A tyrosine sits on a helix of this target, an AsnC family transcriptional regulator from Gammaproteobacteria, with hydrophobic side chains nearby and a strand whose backbone is open to hydrogen bonding. That surface was the site for a 64-residue minibinder, mutated by a script. Every structure and outcome here was computed, and none was measured in an experiment.

Target sequence: MQPAPEMDARDRRILRLLQENGRLTNADLAEKVNLSPSACLRRVRQLEDSGVIERYAALLSRDVLHQDGTAIIFMRMERQNPDIFRAFEEAVHEIPEVMECYLMAGEADYMLKVVYTDAKDFERIYVGSLLRLPGVAGTQSHLALRRVYSSPTLPI

Starting binder: GYEARFARFFRRLEGMSNEAALRAFIAQRNALHRELNASTPYGREQLERFARLFGEFLDRQAAQ

Predicted complex (target, then binder):
């Protein structure tokens, strides 16, 4: 078992800056955190190698791409059975429009965040993918009317 | 039966914007999921039929 990574105040500042702009040059980052370029590079590599920084990715504009639809779908499974839950989780992982899937406490067993482009696209996803998920007894779907905000950054 | 019930439902959607129709469809689908079991062949068949009828409704709206 590996211990939790140790981070000092400069490591945390590096992470905050990179979460806001992952394309900062090492020179600019080093200046902002008051380190030599070589020391900054070593710290960034350590954060990457430890897995604290998982990956870098571009964030896309849903407005420019006209990709506005989001549905939150709660699913109730037919039985509380680990094999049924495992089969469900394997199947849901294959659906590219499912952005998030959570095992829930309470009345619903799973919550899915599903993205779509329009009503016809949502129907296609539902009939072609979601309704085919194994073990689902019932669903309750809620359409998001407006994305008030969504943040990719952790508060560290 | 469900056939008559679905036909009546979609008649009520005539003239709605696609946005309003989608919201009404989702509310009715949630109600159907409370009375039908999606894991049974019959329940799944009715849910699939209801969704296909909505797709046909949207196609008719786009053609007008």
């Amino acid at each position: 078992m590996q211990p939790a990574p140790e981070m000092d105040a400069r490591d945390r500042r590096i992470l905050r800056l990179l979460q806001e702009n992952g394309r900062l040059t090492n020179a600019d980052l080093a200046e902002k955190v008051n380190l030599s370029p070589s020391a900054c590079l070593r710290r960034v590599r350590q954060l990457e190698d430890s897995g604290v920084i998982e990956r870098y990715a571009a964030l896309l504009s849903r407005d420019v791409l006209h990709q506005d639809g989001t549905a939150i779908i709660f699913m109730r499974m037919e039985r509380q059975n680990p094999d049924i839950f495992r089969a469900f989780e394997e199947a849901v992982h294959e659906i590219p429009e499912v952005m998030e899937c959570y095992l829930m406490a309470g009345e619903a067993d799973y919550m899915l965040k599903v993205v779509y482009t329009d009503a016809k696209d949502f129907e296609r996803i539902y009939v072609g993918s979601l309704l085919r998920l194994p073990g689902v007894a019932g669903t309750q779907s809620h359409l998001a009317l407006r994305r008030v905000y969504s943040s990719p950054t952790l508060p560290i | 039966g469900y056939e008559a019930r679905f036909a009546r439902f979609f008649r009520r959607l005539e003239g709605m914007s696609n946005e309003a129709a989608l919201r009404a469809f989702i509310a009715q689908r949630n109600a159907l999921h409370r009375e039908l079991n999606a894991s049974t062949p019959y329940g799944r068949e009715q849910l699939e039929r209801f969704a296909r009828l909505f797709g046909e409704f949207l196609d008719r709206q786009a053609a007008q």

In the starting model, the binder's second helix laid Leu22 and Ile26 into a patch around the target's Ala119, Phe122 and Leu143. Further along, Asn30 and His33 hydrogen-bonded to the target strand, and His33 also reached that tyrosine, Tyr126. A binder loop followed the target's Val136 and Ala137, and the third helix ran from the target's Leu131 to Lys120. Each design was compared with the best so far, called the parent.

The first design changed leucine 47 to serine, alanine 51 to tyrosine and leucine 58 to glutamine, and the modelled interface deteriorated sharply. In the parent's third helix, Leu47 had rested on the target's Leu131, and Leu58 on its Ala119 and Lys120. The variant could not be placed reliably, so lost hydrophobic contact and crowding by the new ring are only possible explanations.

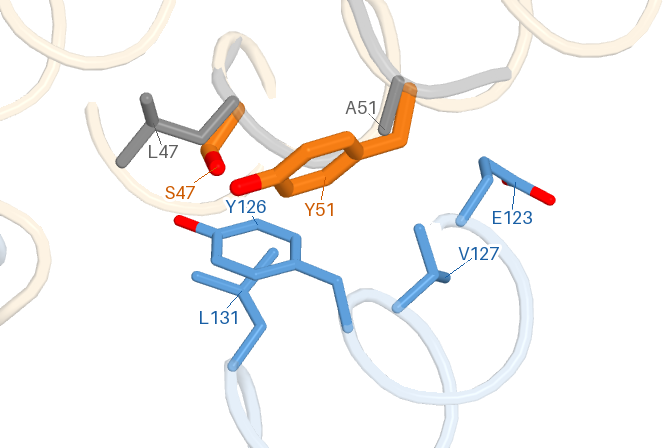
Alanine 51 to tyrosine and leucine 47 to serine, overlaid on the parent's pose near target Tyr126, Val127 and Leu131, with old side chains gray, new ones orange and target residues blue. Dashes in these pictures mark polar contacts in a single prediction; only those that persist from model to model count as bonds in the text.

Alanine 51 to leucine with leucine 58 to arginine was predicted to be very harmful. Leu51 reached the target's Val127 and Leu131, while Arg58 traded leucine's packing for a salt bridge to the target's Glu123. The binder loop lost contacts with target Val136 and Ala137, suggesting that the new interactions came at the expense of the fit elsewhere.

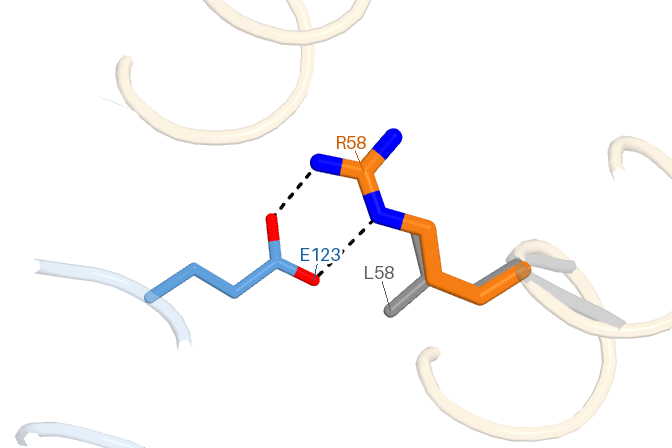
Leucine 58 to arginine beside target Glu123, with the parent overlaid on the new pose.

Next came alanine 38 to leucine, serine 39 to threonine and leucine 47 to lysine, and the modelled interface deteriorated badly. The parent's Ala38 and Ser39 had made backbone hydrogen bonds to the target's Ala137 and Val136. No dependable pose emerged. Bulkier loop residues may have disturbed those bonds, or lysine's charge may have suited the target's Leu131 poorly.

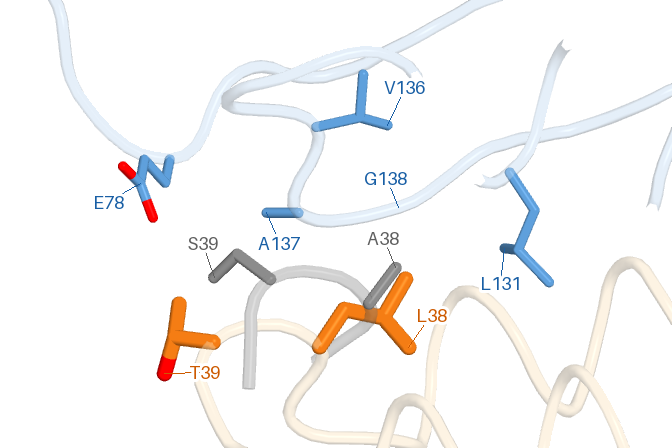
Serine 39 to threonine and alanine 38 to leucine, overlaid on the parent's pose near target Glu78, Val136 and Ala137.

Combining asparagine 30 to leucine, leucine 47 to glutamate and glycine 55 to leucine was predicted to be strongly harmful. The binder's position became uncertain, and any of the three could be responsible. Leucine's side chain cannot replace Asn30's hydrogen bond to the target's Ser141 backbone, glutamate put charge at a hydrophobic contact, and Gly55 had lain close to the target's Lys120.

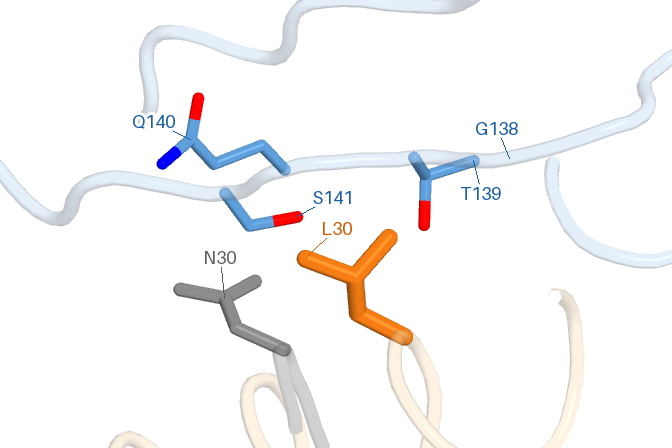
Asparagine 30 to leucine beside target Thr139, Gln140 and Ser141.

With histidine 33 to valine alone, the modelled interface deteriorated. Valine still touched the target's Gly138 but gave up histidine's hydrogen bonds to Tyr126 and Thr139. This part of the strand seemed to need a polar partner.

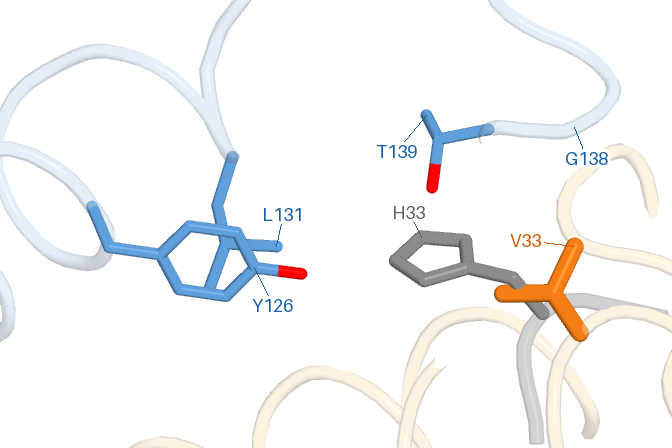
Histidine 33 to valine among target Tyr126, Gly138 and Thr139.

Histidine 33 to glutamate was predicted to be helpful. Unlike valine, glutamate kept hydrogen bonds to both the side chain and backbone of the target's Thr139. The binder's Phe25 and Arg29 made new contacts with Tyr126, but they had done so with valine too, making the Thr139 bonds the likelier difference. Although some loop contacts were lost, this design became the parent.

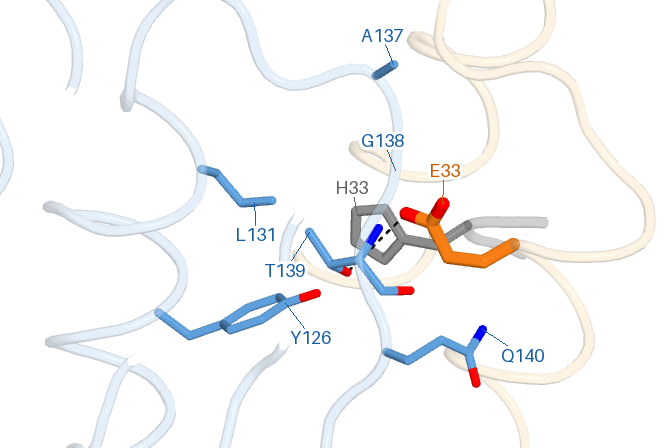
Histidine 33 to glutamate among target Tyr126, Gly138, Thr139 and Gln140.

After arginine 34 to asparagine and alanine 38 to glutamate, the modelled interface improved. Ala38 had only grazed the target's Ala137, whereas Glu38 lay against Ala137 and Gly138 and hydrogen-bonded to Thr139, apparently taking over one bond from the binder's Glu33. Asn34 had no stable partner. The contacts point toward Glu38, but neither mutation was tested alone, and both were carried forward.

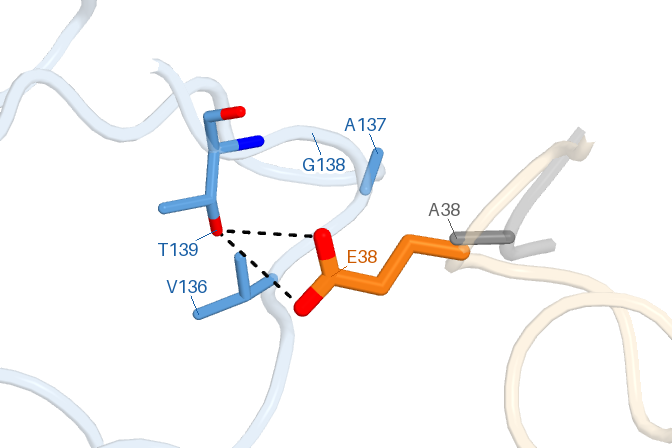
Alanine 38 to glutamate beside target Ala137, Gly138 and Thr139.

Asparagine 18 to leucine with serine 39 to aspartate was predicted to be very harmful. Binder position 18 stayed at the fringe of the interface. Asp39, however, lost serine's contact with the target's Ala137 and brought a negative charge near its Glu78, making repulsion a plausible cause.

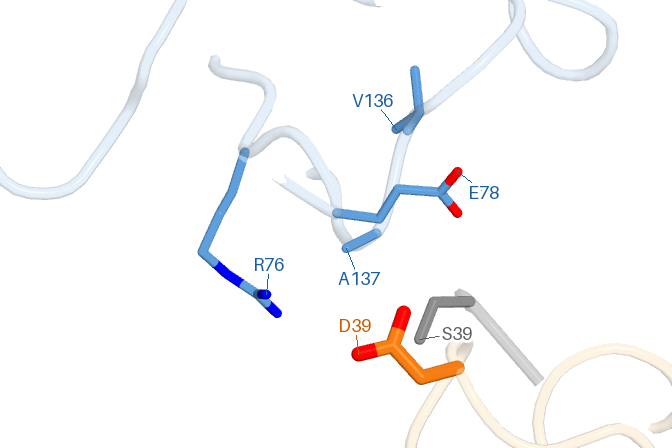
Serine 39 to aspartate near target Arg76, Glu78 and Ala137.

Changing glutamate 33 to histidine restored the starting residue, and the modelled interface deteriorated steeply. Histidine kept a bond to the target's Thr139 backbone, while its packing shifted from Thr139 to Gln140. That small change hardly explains so large a loss, though histidine may have been a poor neighbor for the binder's Glu38, which engaged the same threonine.

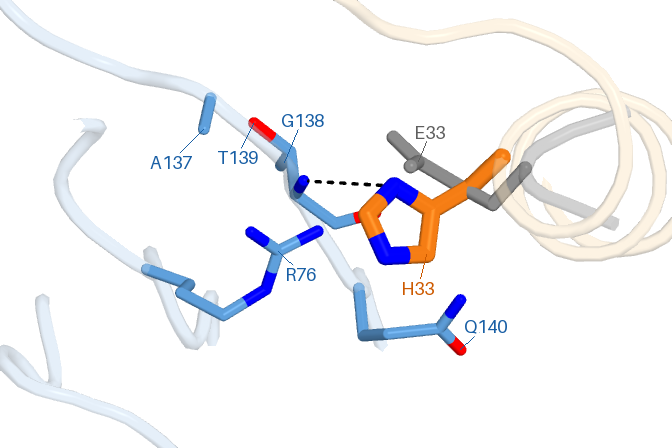
Glutamate 33 to histidine near target Gly138, Thr139 and Gln140.

Leucine 22 to phenylalanine was predicted to be harmless, with no clear gain. The ring met the same target residues as leucine (Tyr116, Ala119, Phe122 and Leu143), so the patch appeared to accept either hydrophobic shape. The parent kept its leucine.

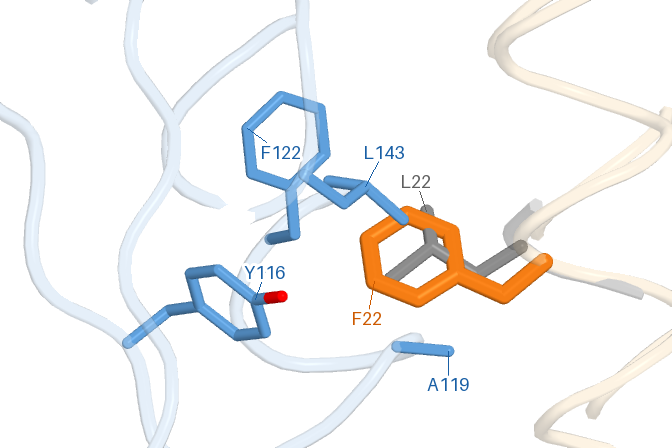
Leucine 22 to phenylalanine among target Tyr116, Ala119, Phe122 and Leu143.

When glutamate 33 to histidine was paired with serine 39 to alanine, the modelled interface deteriorated. His33 bonded to the target's Arg76 instead of Thr139, and Ala39 touched the target's Glu78 where serine had touched Ala137. With Glu38 still in the binder, histidine again seemed unable to settle into its original arrangement.

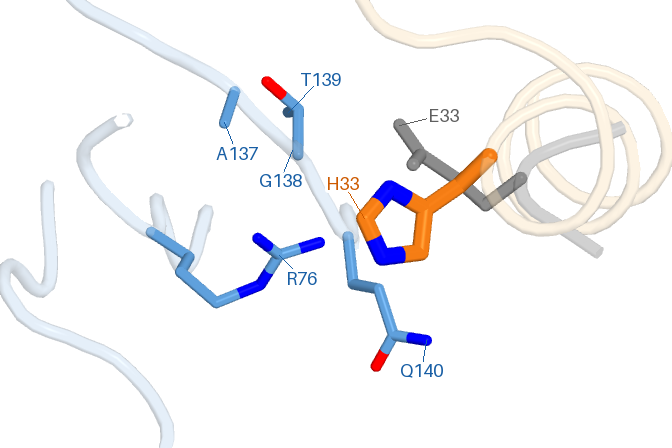
Glutamate 33 to histidine near target Arg76, Gly138 and Thr139.

Glutamate 19 to isoleucine, leucine 22 to valine and isoleucine 26 to leucine were together predicted to be highly harmful. The shorter Val22 no longer reached the target's Tyr116, and the binder's Glu48 lost contact with Leu131. Leu26 kept isoleucine's partners, and position 19 remained peripheral. A looser hydrophobic fit is possible, but the contacts do not single out a cause.

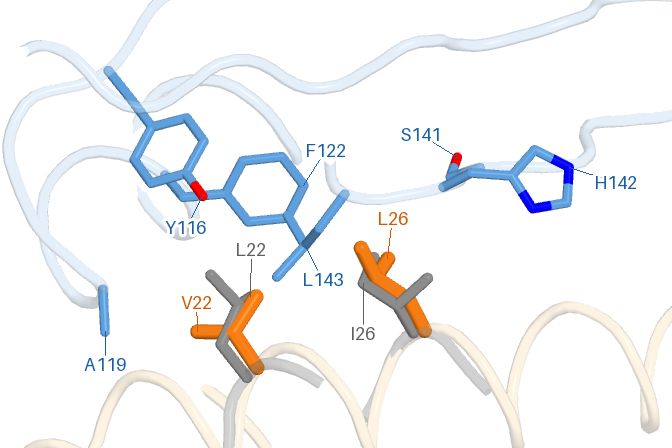
Leucine 22 to valine and isoleucine 26 to leucine against target Tyr116, Phe122, Ser141 and Leu143.

With arginine 29 to tyrosine, asparagine 30 to phenylalanine and asparagine 37 to histidine, the modelled interface deteriorated severely. The parent's Arg29 had bonded to the target's Tyr126, and Asn30 to its Gln140 and Ser141. Large rings may not have fitted there, but there was no trustworthy pose to inspect.

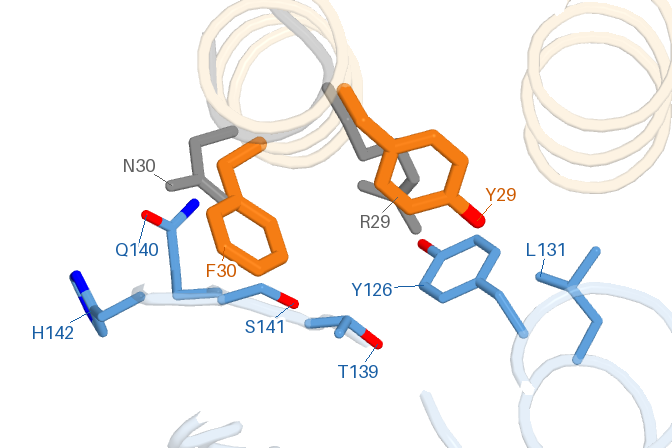
Asparagine 30 to phenylalanine and arginine 29 to tyrosine, overlaid on the parent's pose near target Tyr126, Gln140 and Ser141.

Asparagine 30 to serine, on its own, was predicted to be very harmful. Serine hydrogen-bonded to the target's Gln140 but lost the packing against it, along with the bond to the Ser141 backbone. Polarity alone was apparently insufficient without the reach of asparagine's amide.

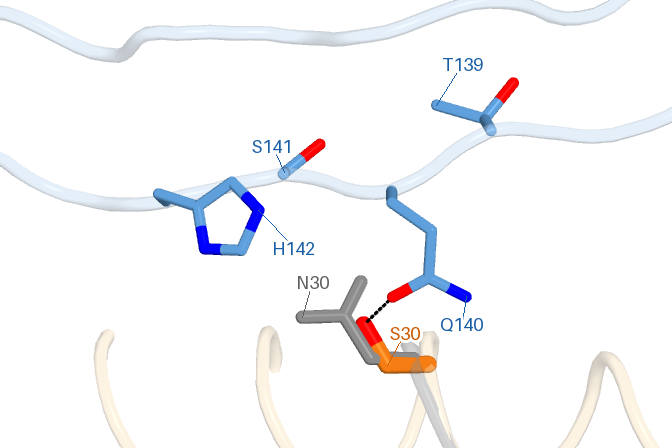
Asparagine 30 to serine beside target Gln140 and Ser141.

Another design combined arginine 29 to leucine, glutamate 33 to histidine and glutamate 38 to alanine, and the modelled interface improved. Leu29 lay against the target's Tyr126, replacing arginine's hydrogen bond. His33 regained its bonds to Tyr126 and Thr139, Ala38 recovered its backbone bond to the target's Ala137, and the binder's Asn34 now bonded to Gln140. Removing Glu38 may have freed Thr139 for histidine, though Leu29's share cannot be separated. This became the parent.

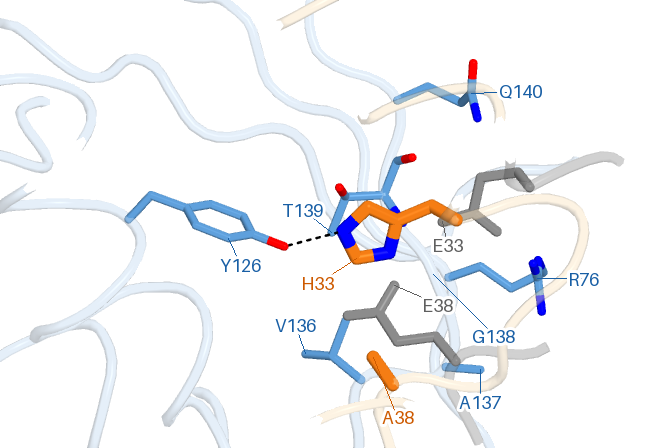
Glutamate 33 to histidine and glutamate 38 to alanine near target Tyr126, Ala137 and Thr139.

Asparagine 30 to glutamine with alanine 38 to glutamate was predicted to be strongly harmful. The longer Gln30 still bonded to the target's Ser141 backbone, but both new residues also bonded to Thr139, and the binder's His33 lost its own bonds there. This again suggested competition for one short stretch of strand.

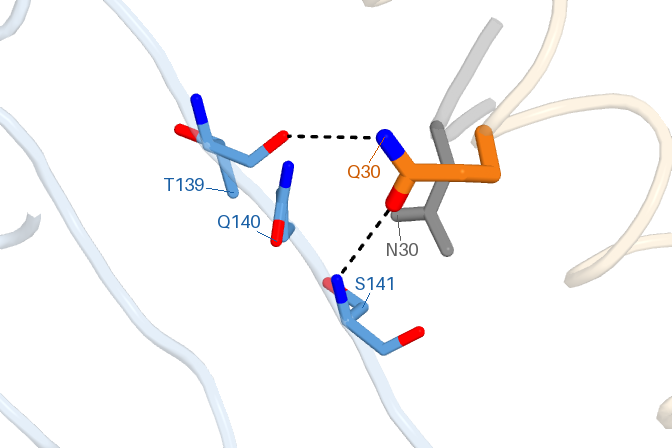
Asparagine 30 to glutamine beside target Thr139, Gln140 and Ser141.

Leucine 22 to lysine made the modelled interface deteriorate. Lysine still touched the target's Ala119 and Leu143 but lost Tyr116 and Phe122, probably because its charged tip was ill suited to that hydrophobic patch.

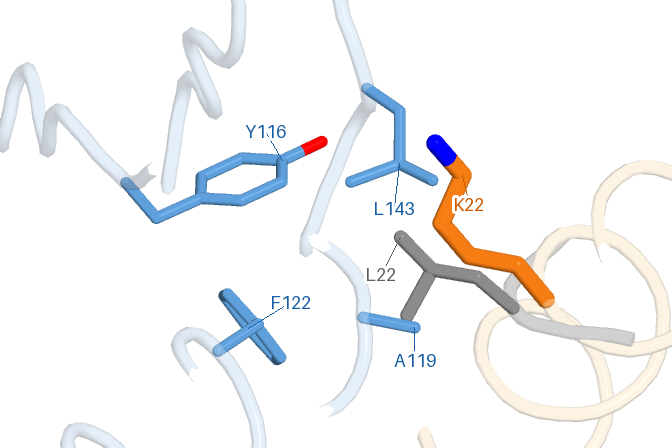
Leucine 22 to lysine among target Tyr116, Ala119, Phe122 and Leu143.

Leucine 22 to phenylalanine, tried on the newer parent, left the modelled interface essentially unchanged. The ring again kept leucine's target partners, and its extra bulk brought no evident benefit, so it was not adopted.

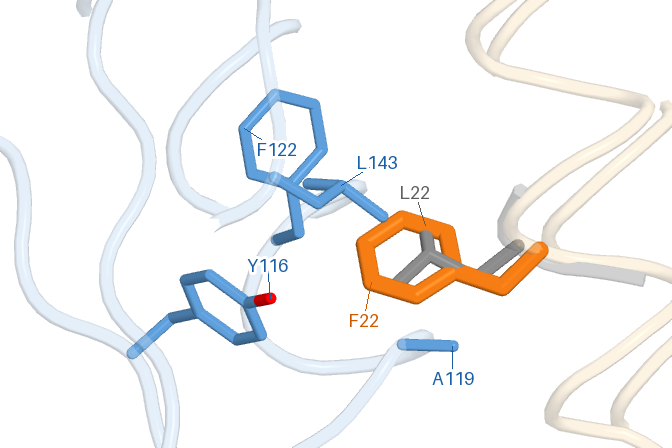
Leucine 22 to phenylalanine against target Tyr116, Ala119, Phe122 and Leu143.

The best design overall was therefore the one that introduced Leu29 while restoring His33 and Ala38. It differed from the start only by arginine 29 to leucine and arginine 34 to asparagine, yet its modelled interface was greatly improved and was predicted with confidence.

Final binder: GYEARFARFFRRLEGMSNEAALRAFIAQLNALHNELNASTPYGREQLERFARLFGEFLDRQAAQ

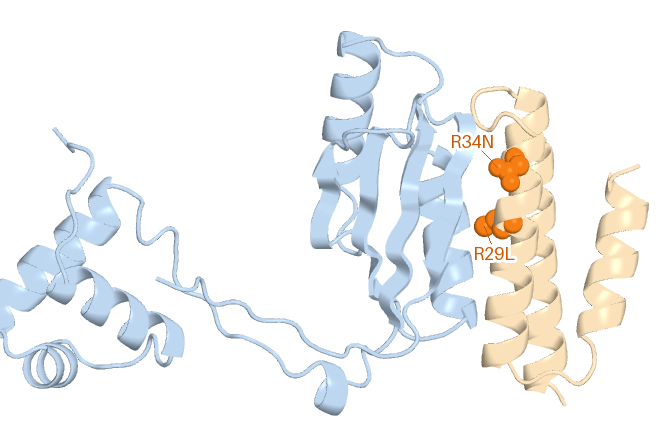
The whole final complex, with the target pale blue, the binder pale orange and the side chains that differ from the start as orange spheres.

For this target, the predictions favor hydrophobic packing on either side of a precise set of hydrogen bonds. On one side, binder position 22 suited leucine or phenylalanine, but not lysine, and joined Phe25 and Ile26 around the target's Phe122, with Leu29 against Tyr126. On the other, Leu47 covered the target's Leu131, while the same helix placed Leu58 and the salt-bridging Asp59 at Lys120. Every design replacing Leu47 or Leu58 fared much worse, though always with other mutations present.

Along the target strand, the predictions favor asparagine at binder position 30 and a side chain at 33 that can hydrogen-bond to Thr139. Histidine suited that role with alanine at 38, while glutamate suited it better when 38 was also glutamate. The best design added Asn34 against the target's Gln140 and kept the small Ala38 and Ser39 paired with the target backbone. The models argue against resizing Asn30, pairing His33 with Glu38 and, more tentatively, placing a negative charge beside the target's Glu78.